Mutations in a minibinder against an Oceanithermus NlpC/P60 family protein

The target was an NlpC/P60 family protein from Oceanithermus sp., possibly a single domain of it.

Target sequence: LTPEAFFARALAPLGRPYGWGGLTPEGPGLDCSRFVQDVFKVFGYRLPRDASAQCAATRAAIAFDAGEPHEARARKLAELDAGPALLCMPGHVMLYLGSVDGDHHAVHAFWAYKRQENGGEVTVPVRRVVVTSLDLGRGTDAGSLLERLTSVNLL

Starting binder sequence: NLLAKILELIRLAKKIEKLRSEGGDKKELKETVDEWLKLNKDINKTYGIDFQKISKKGQFVTEETIRQ

All structures and binding changes described here were predicted by computation, not observed in experiments.

The first variant was L2->E + F60->Y. Binder L2, in the first helix, lay against target E4 and A8, and F60, in the second strand, against target V131. The modelled interaction got much weaker than in the starting design, with no reliable placement of the binder. A glutamate beside target E4 may have been repelled, though the tyrosine could also have contributed.

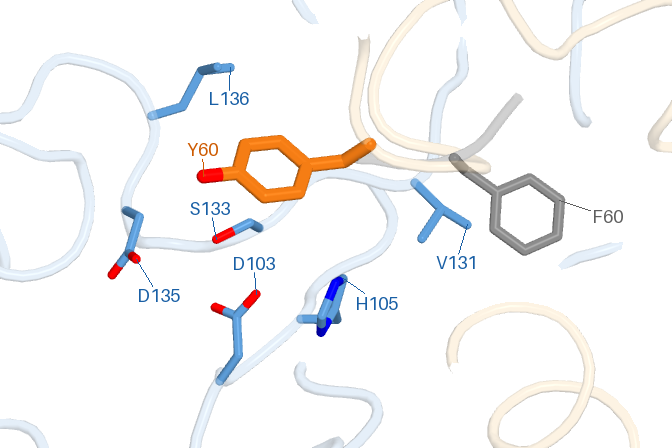
F60->Y overlaid on the earlier pose near target H105, V131 and S133, with the old side chain gray, the new one orange and target residues blue. Throughout, dashed lines are the polar contacts of just the one model drawn; the text counts only contacts that most of the models share.

Next came L7->M + K14->P, both in the first helix. L7 touched target G98 and V100, and K14 formed a salt bridge with target D103. The modelled interaction was about unchanged, and the start remained the incumbent. The pose shifted: M7 met target H105 and V131, P14 had no lasting contact, and binder I10 and R11 left target V100. Binder L3 picked up target G98, S99 and V100, perhaps offsetting the losses.

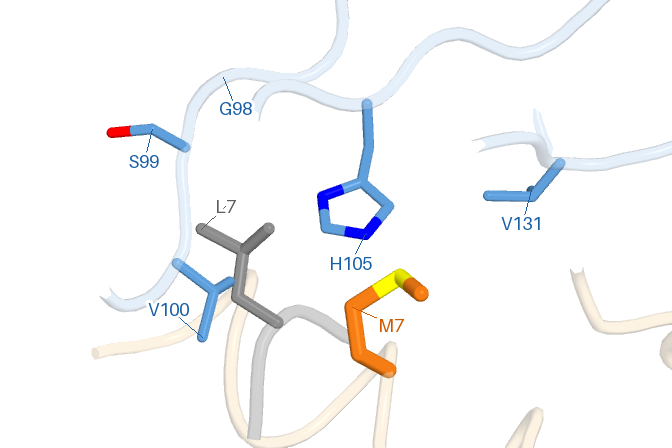
L7->M with target G98, V100, H105 and V131.

L3->Y replaced a first-helix leucine that rested against target F7. This made the modelled interaction much weaker, and the binder could not be docked with confidence. The site probably had too little room for a rigid aromatic ring.

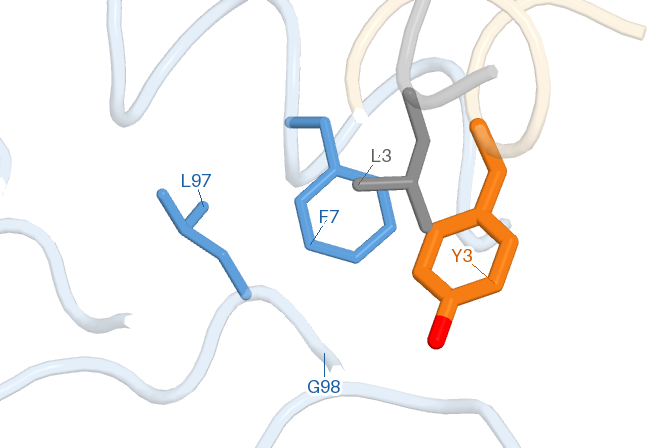
L3->Y with target F7, L97 and G98.

L2->Y + L3->F changed the neighbouring leucines that covered target E4, A8 and F7. The modelled interaction weakened sharply, leaving no trustworthy pose. Phenylalanine lacks tyrosine's hydroxyl, so bulk was a plausible problem common to both rings at position 3, although the second mutation confounded the comparison.

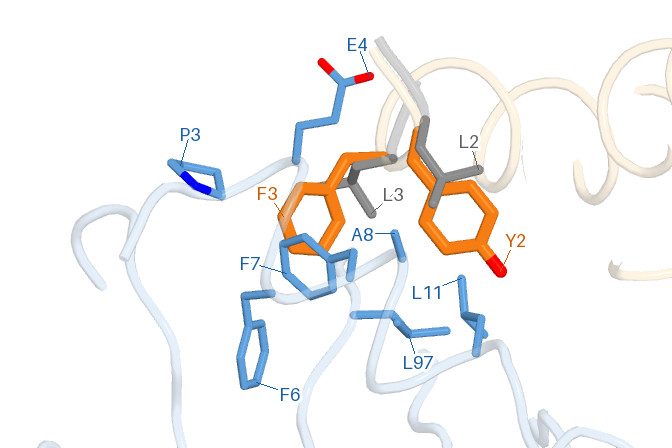
L2->Y + L3->F overlaid on the earlier pose near target E4, F7, A8 and L11.

L2->R exchanged the leucine beside target E4 and A8 for a long, positive side chain. A much weaker modelled interaction followed, with the binder's position uncertain. Arginine could in principle pair with target E4, but a compact nonpolar group seemed to matter more here than complementary charge.

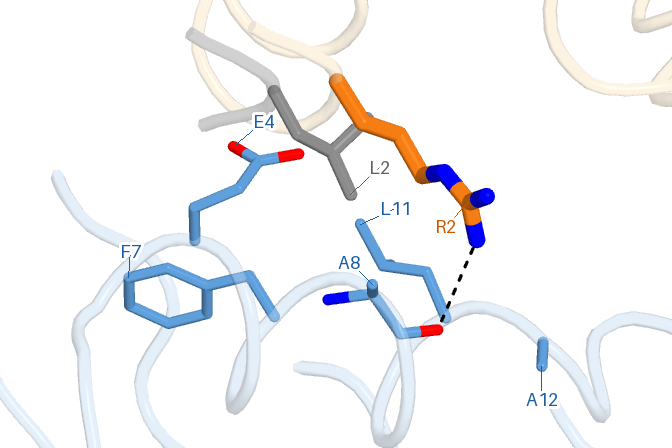
L2->R with target E4, F7, A8 and L11.

L2->A + G58->V shortened that same leucine and replaced a second-strand glycine with no persistent target contact. The modelled interaction got weaker. In a shifted pose, A2 kept target E4 but lost A8, and V58 found no steady partner. Either the smaller nonpolar surface or the loss of glycine's backbone freedom could have been responsible.

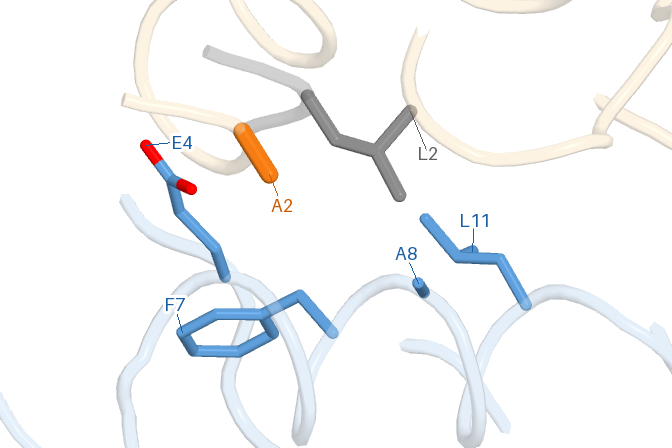
L2->A with target E4, F7, A8 and L11.

L2->Y was then tested alone at the contact with target E4 and A8. It weakened the modelled interaction. Y2 kept both partners and added target F7 and L11, while binder V61 reached target T132, so the contacts did not explain the decline. The loss was smaller than with L2->Y + L3->F, suggesting that F3 had done harm of its own.

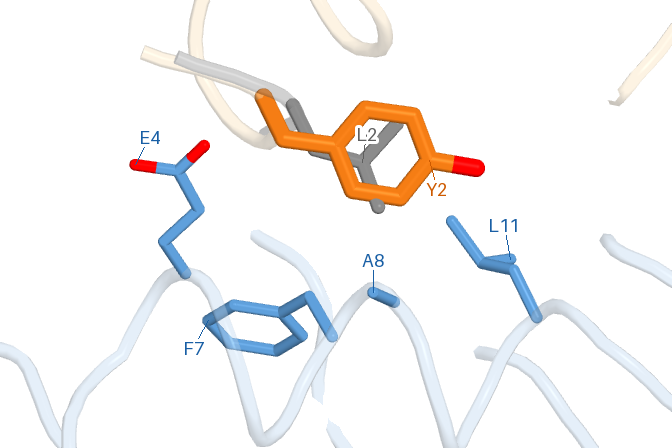
L2->Y with target E4, F7, A8 and L11.

Y47->Q + I54->E altered a loop tyrosine that grazed target E4 and a first-strand isoleucine that leaned on target L14. The modelled interaction came out weaker. Q47 only brushed target E4 and A8, and E54 only brushed A12, L14 and G15. A carboxylate is a poor partner for leucine, which may account for the result, but the mutations were not separated.

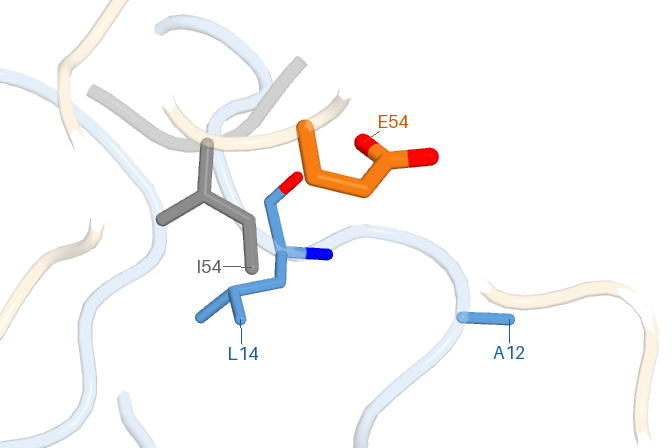
I54->E near target A12 and L14, with the old binder overlaid on the new pose.

L7->T + S55->W changed the leucine against target G98 and V100 and a first-strand serine without a steady target contact. The modelled interaction became far weaker, and no dependable pose emerged. Threonine is shorter, more polar and less suited to a helix than leucine, while tryptophan adds considerable bulk, so either could have disrupted the fit.

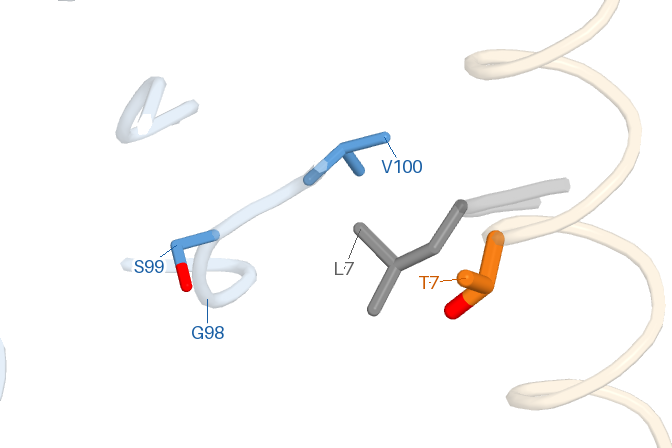
L7->T with target G98, S99 and V100.

G48->P replaced a loop glycine that had no lasting contact with the target. The modelled interaction got much stronger, and this variant became the incumbent. P48 itself only grazed target A12, but the pose shifted. Binder L2 gained a backbone hydrogen bond to target E4, Y47 settled against target A8, and Q52 reached target L14. Proline restricts the backbone, so it probably held the loop in a shape that seated the surrounding residues better.

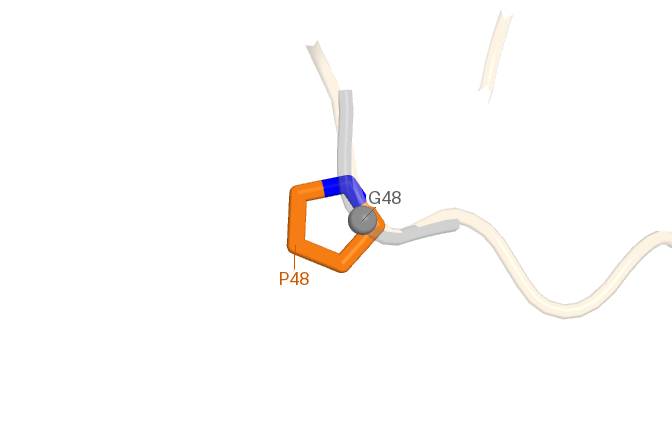
G48->P, with no target residue close enough to be drawn.

On this background came L2->I + Y47->H. L2 now touched target F7 and A8 besides its backbone bond to E4, and Y47 hydrogen-bonded to target E4 and lay against E4 and A8. The modelled interaction hardly changed, and the incumbent stayed. I2 preserved the leucine's contacts and also leaned on E4, as might be expected of a similar nonpolar side chain. H47 kept only A8, and binder Q52 left target L14, but a new backbone hydrogen bond from binder G58 to target R115 may have compensated.

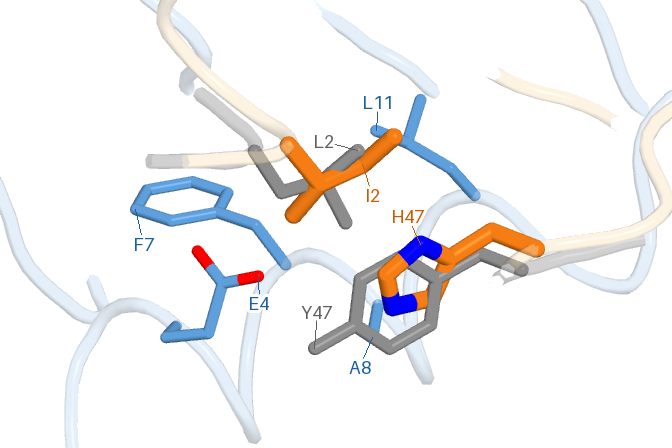
L2->I + Y47->H with target E4, F7, A8 and L11.

P48->V + D50->T changed loop residues that lightly touched target A12 and L14, respectively. The result was a much weaker modelled interaction. Neither new residue held a target contact, binder L2 lost target F7, and Y47 no longer rested against target E4. This was consistent with proline shaping the loop, though T50 may have shared the blame.

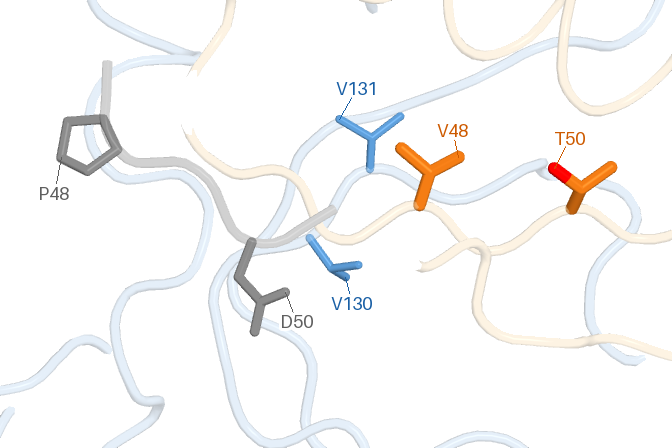
P48->V + D50->T near target V130 and V131, with the old binder overlaid on the new pose.

L7->Y + R11->K altered two first-helix residues that both touched target V100, with L7 also against G98. The modelled interaction weakened greatly. Y7 kept those contacts, reached target L97 and hydrogen-bonded to its backbone, and K11 stayed on V100. Elsewhere, binder L3, Y47 and Q52 lost their packing against target L97, E4 and L14, respectively. The larger ring may have displaced its neighbours, although it was not tested alone.

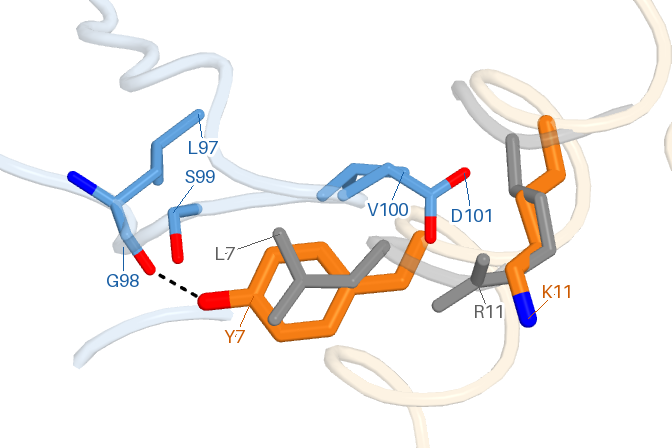
L7->Y + R11->K with target L97, G98 and V100.

L2->K replaced the leucine that touched target F7 and A8 and bonded to E4 through its backbone. Here the modelled interaction got far weaker. K2 lay along target A8 and L11 and hydrogen-bonded to the A8 backbone, without forming a salt bridge to E4. Binder N1 reached target E4, but Y47 lost its hold there and L7 left target G98. As with arginine, a long charged chain apparently fitted this largely nonpolar patch poorly.

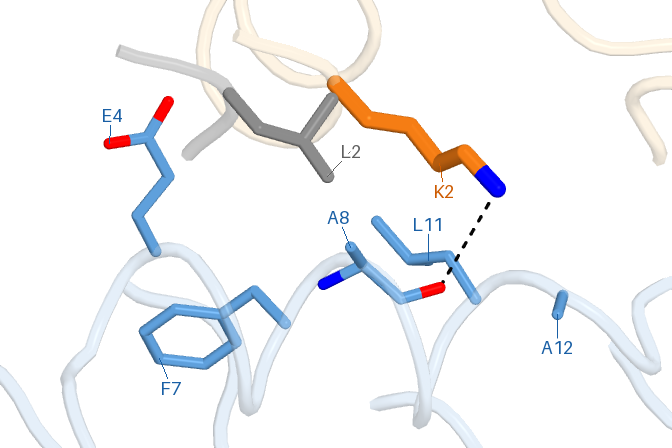
L2->K with target E4, F7, A8 and L11.

I6->F + D50->E changed a first-helix isoleucine against target L11 and the loop aspartate that skimmed target L14. The modelled interaction stayed about level, so neither mutation was kept. F6 spread across target L11, L14, L97 and V131, E50 still only skimmed L14, and binder L2 lost target F7. This nonpolar patch seemed to have room for a ring, without the pair giving a net gain.

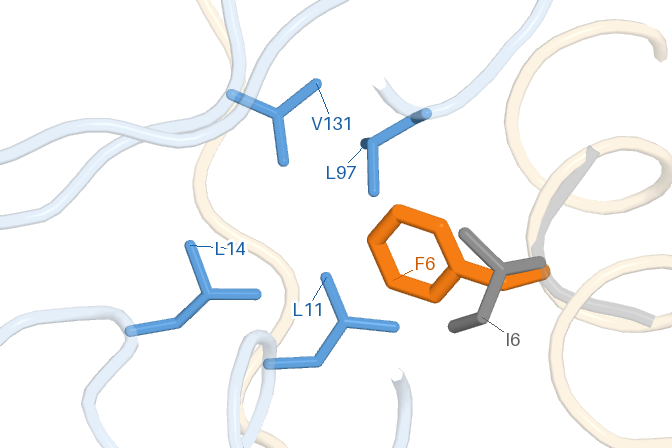
I6->F with target L11, L14, L97 and V131.

R11->H + Y47->H replaced the arginine against target V100 and the tyrosine that bonded to target E4 and touched A8. There was no appreciable change in the modelled interaction. H11 kept V100, while H47 made only faint contact with E4 and A8. Binder L2 traded target F7 for L11, Q52 left target L14, and G58 again bonded to target R115. Neither arginine's charge nor tyrosine's hydrogen bond appeared essential in this combination.

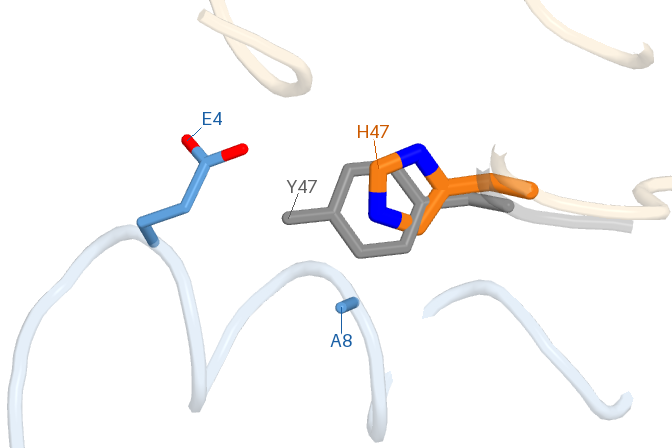
Y47->H with target E4 and A8.

I6->F was next made alone, replacing the isoleucine beside target L11. The modelled interaction was essentially the same as the incumbent's. The ring again touched target L11, L14, L97 and V131, and binder K14 drew against target D103. The wider contact was tolerated but gave no clear predicted benefit by itself.

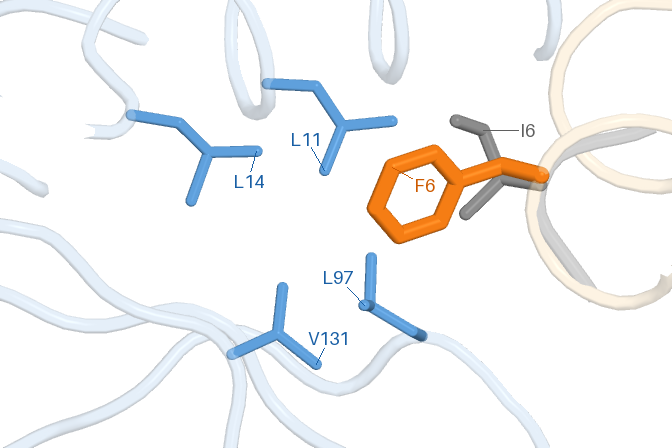
I6->F alone, with target L11, L14, L97 and V131.

I6->F + K53->L combined that change at the target L11 contact with replacement of a first-strand lysine lying against target V131. The modelled interaction got stronger, and both mutations entered the incumbent. F6 made the same contacts as before, L53 stayed on V131, and binder L2 lost target F7. Since I6->F alone had been neutral, K53->L appeared to make the difference, probably by giving valine a fully nonpolar partner. Whether it needed F6 was not tested.

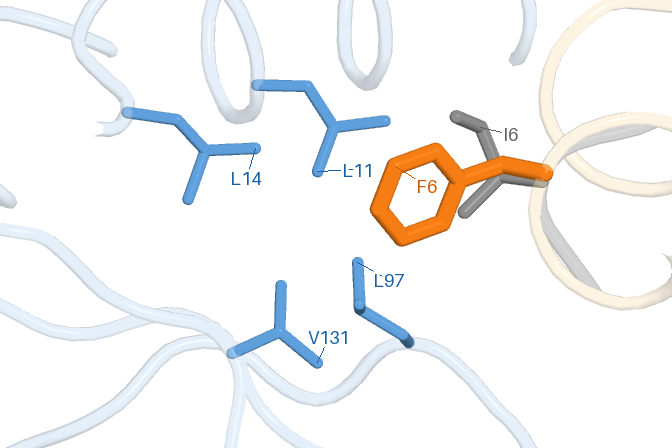
I6->F from the I6->F + K53->L variant, with target L11, L14, L97 and V131.

K14->R + L53->Y changed the lysine that touched target V100 and paired with D103, along with the new leucine on target V131. The modelled interaction was neither clearly stronger nor weaker, and the incumbent stood. R14 kept the lysine's partners, adding a salt bridge to target D101 and a hydrogen bond to the V100 backbone. Y53 kept V131, touched target H105 and hydrogen-bonded to it. The added polar bonds may only have repaid the cost of shedding water.

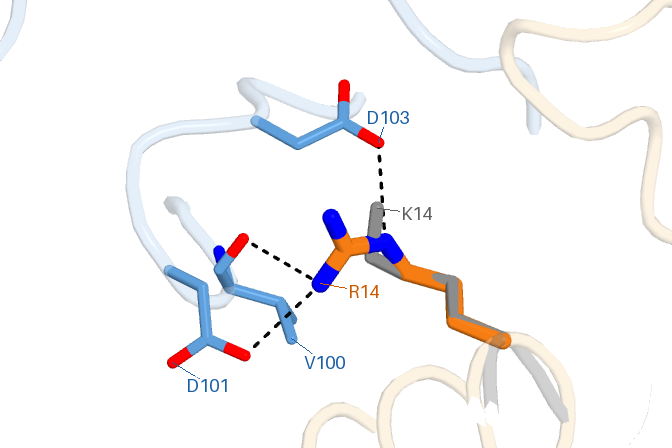
K14->R with target V100, D101 and D103.

The best design overall carried I6->F + G48->P + K53->L. It had a confidently predicted interface and a much stronger modelled interaction than the start.

Final binder sequence: NLLAKFLELIRLAKKIEKLRSEGGDKKELKETVDEWLKLNKDINKTYPIDFQLISKKGQFVTEETIRQ

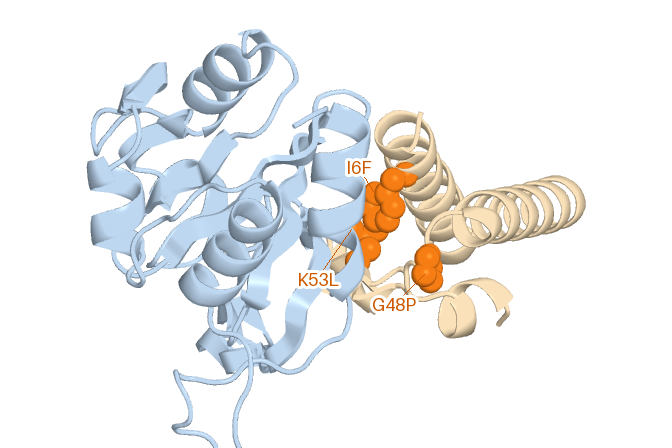
The whole final complex, with the target pale blue, the binder pale orange and the side chains that differ from the start as orange spheres.

Against this target, the predictions favored a nonpolar face on the binder's first helix. Position 2 suited leucine or isoleucine near target E4 and A8, position 3 leucine against target F7 and L97, and position 7 leucine or possibly methionine near target V100. Position 6 accepted isoleucine or phenylalanine at target L11. Binder I10, never varied, touched target V100 and H105. Lysine or arginine at position 14 paired with target D103, though one variant did without that bridge.

Beyond the helix, the predictions favored proline at loop position 48 and, alongside F6, leucine or possibly tyrosine at position 53 against target V131. In the final model, binder Q52 and I54 formed backbone hydrogen bonds with the target strand at V131 and S133, and the I54 side chain met target Y113, V126, V130, T132 and L136. Binder K56 paired with target D135, and Y47 bonded to target E4.

The predictions disfavored charge or tyrosine at position 2 and aromatic rings at position 3. Threonine or tyrosine at 7, valine at 48 and glutamate at 54 were also suspect, although each was tested only with a second mutation. Extra contacts alone were a poor guide to predicted strength.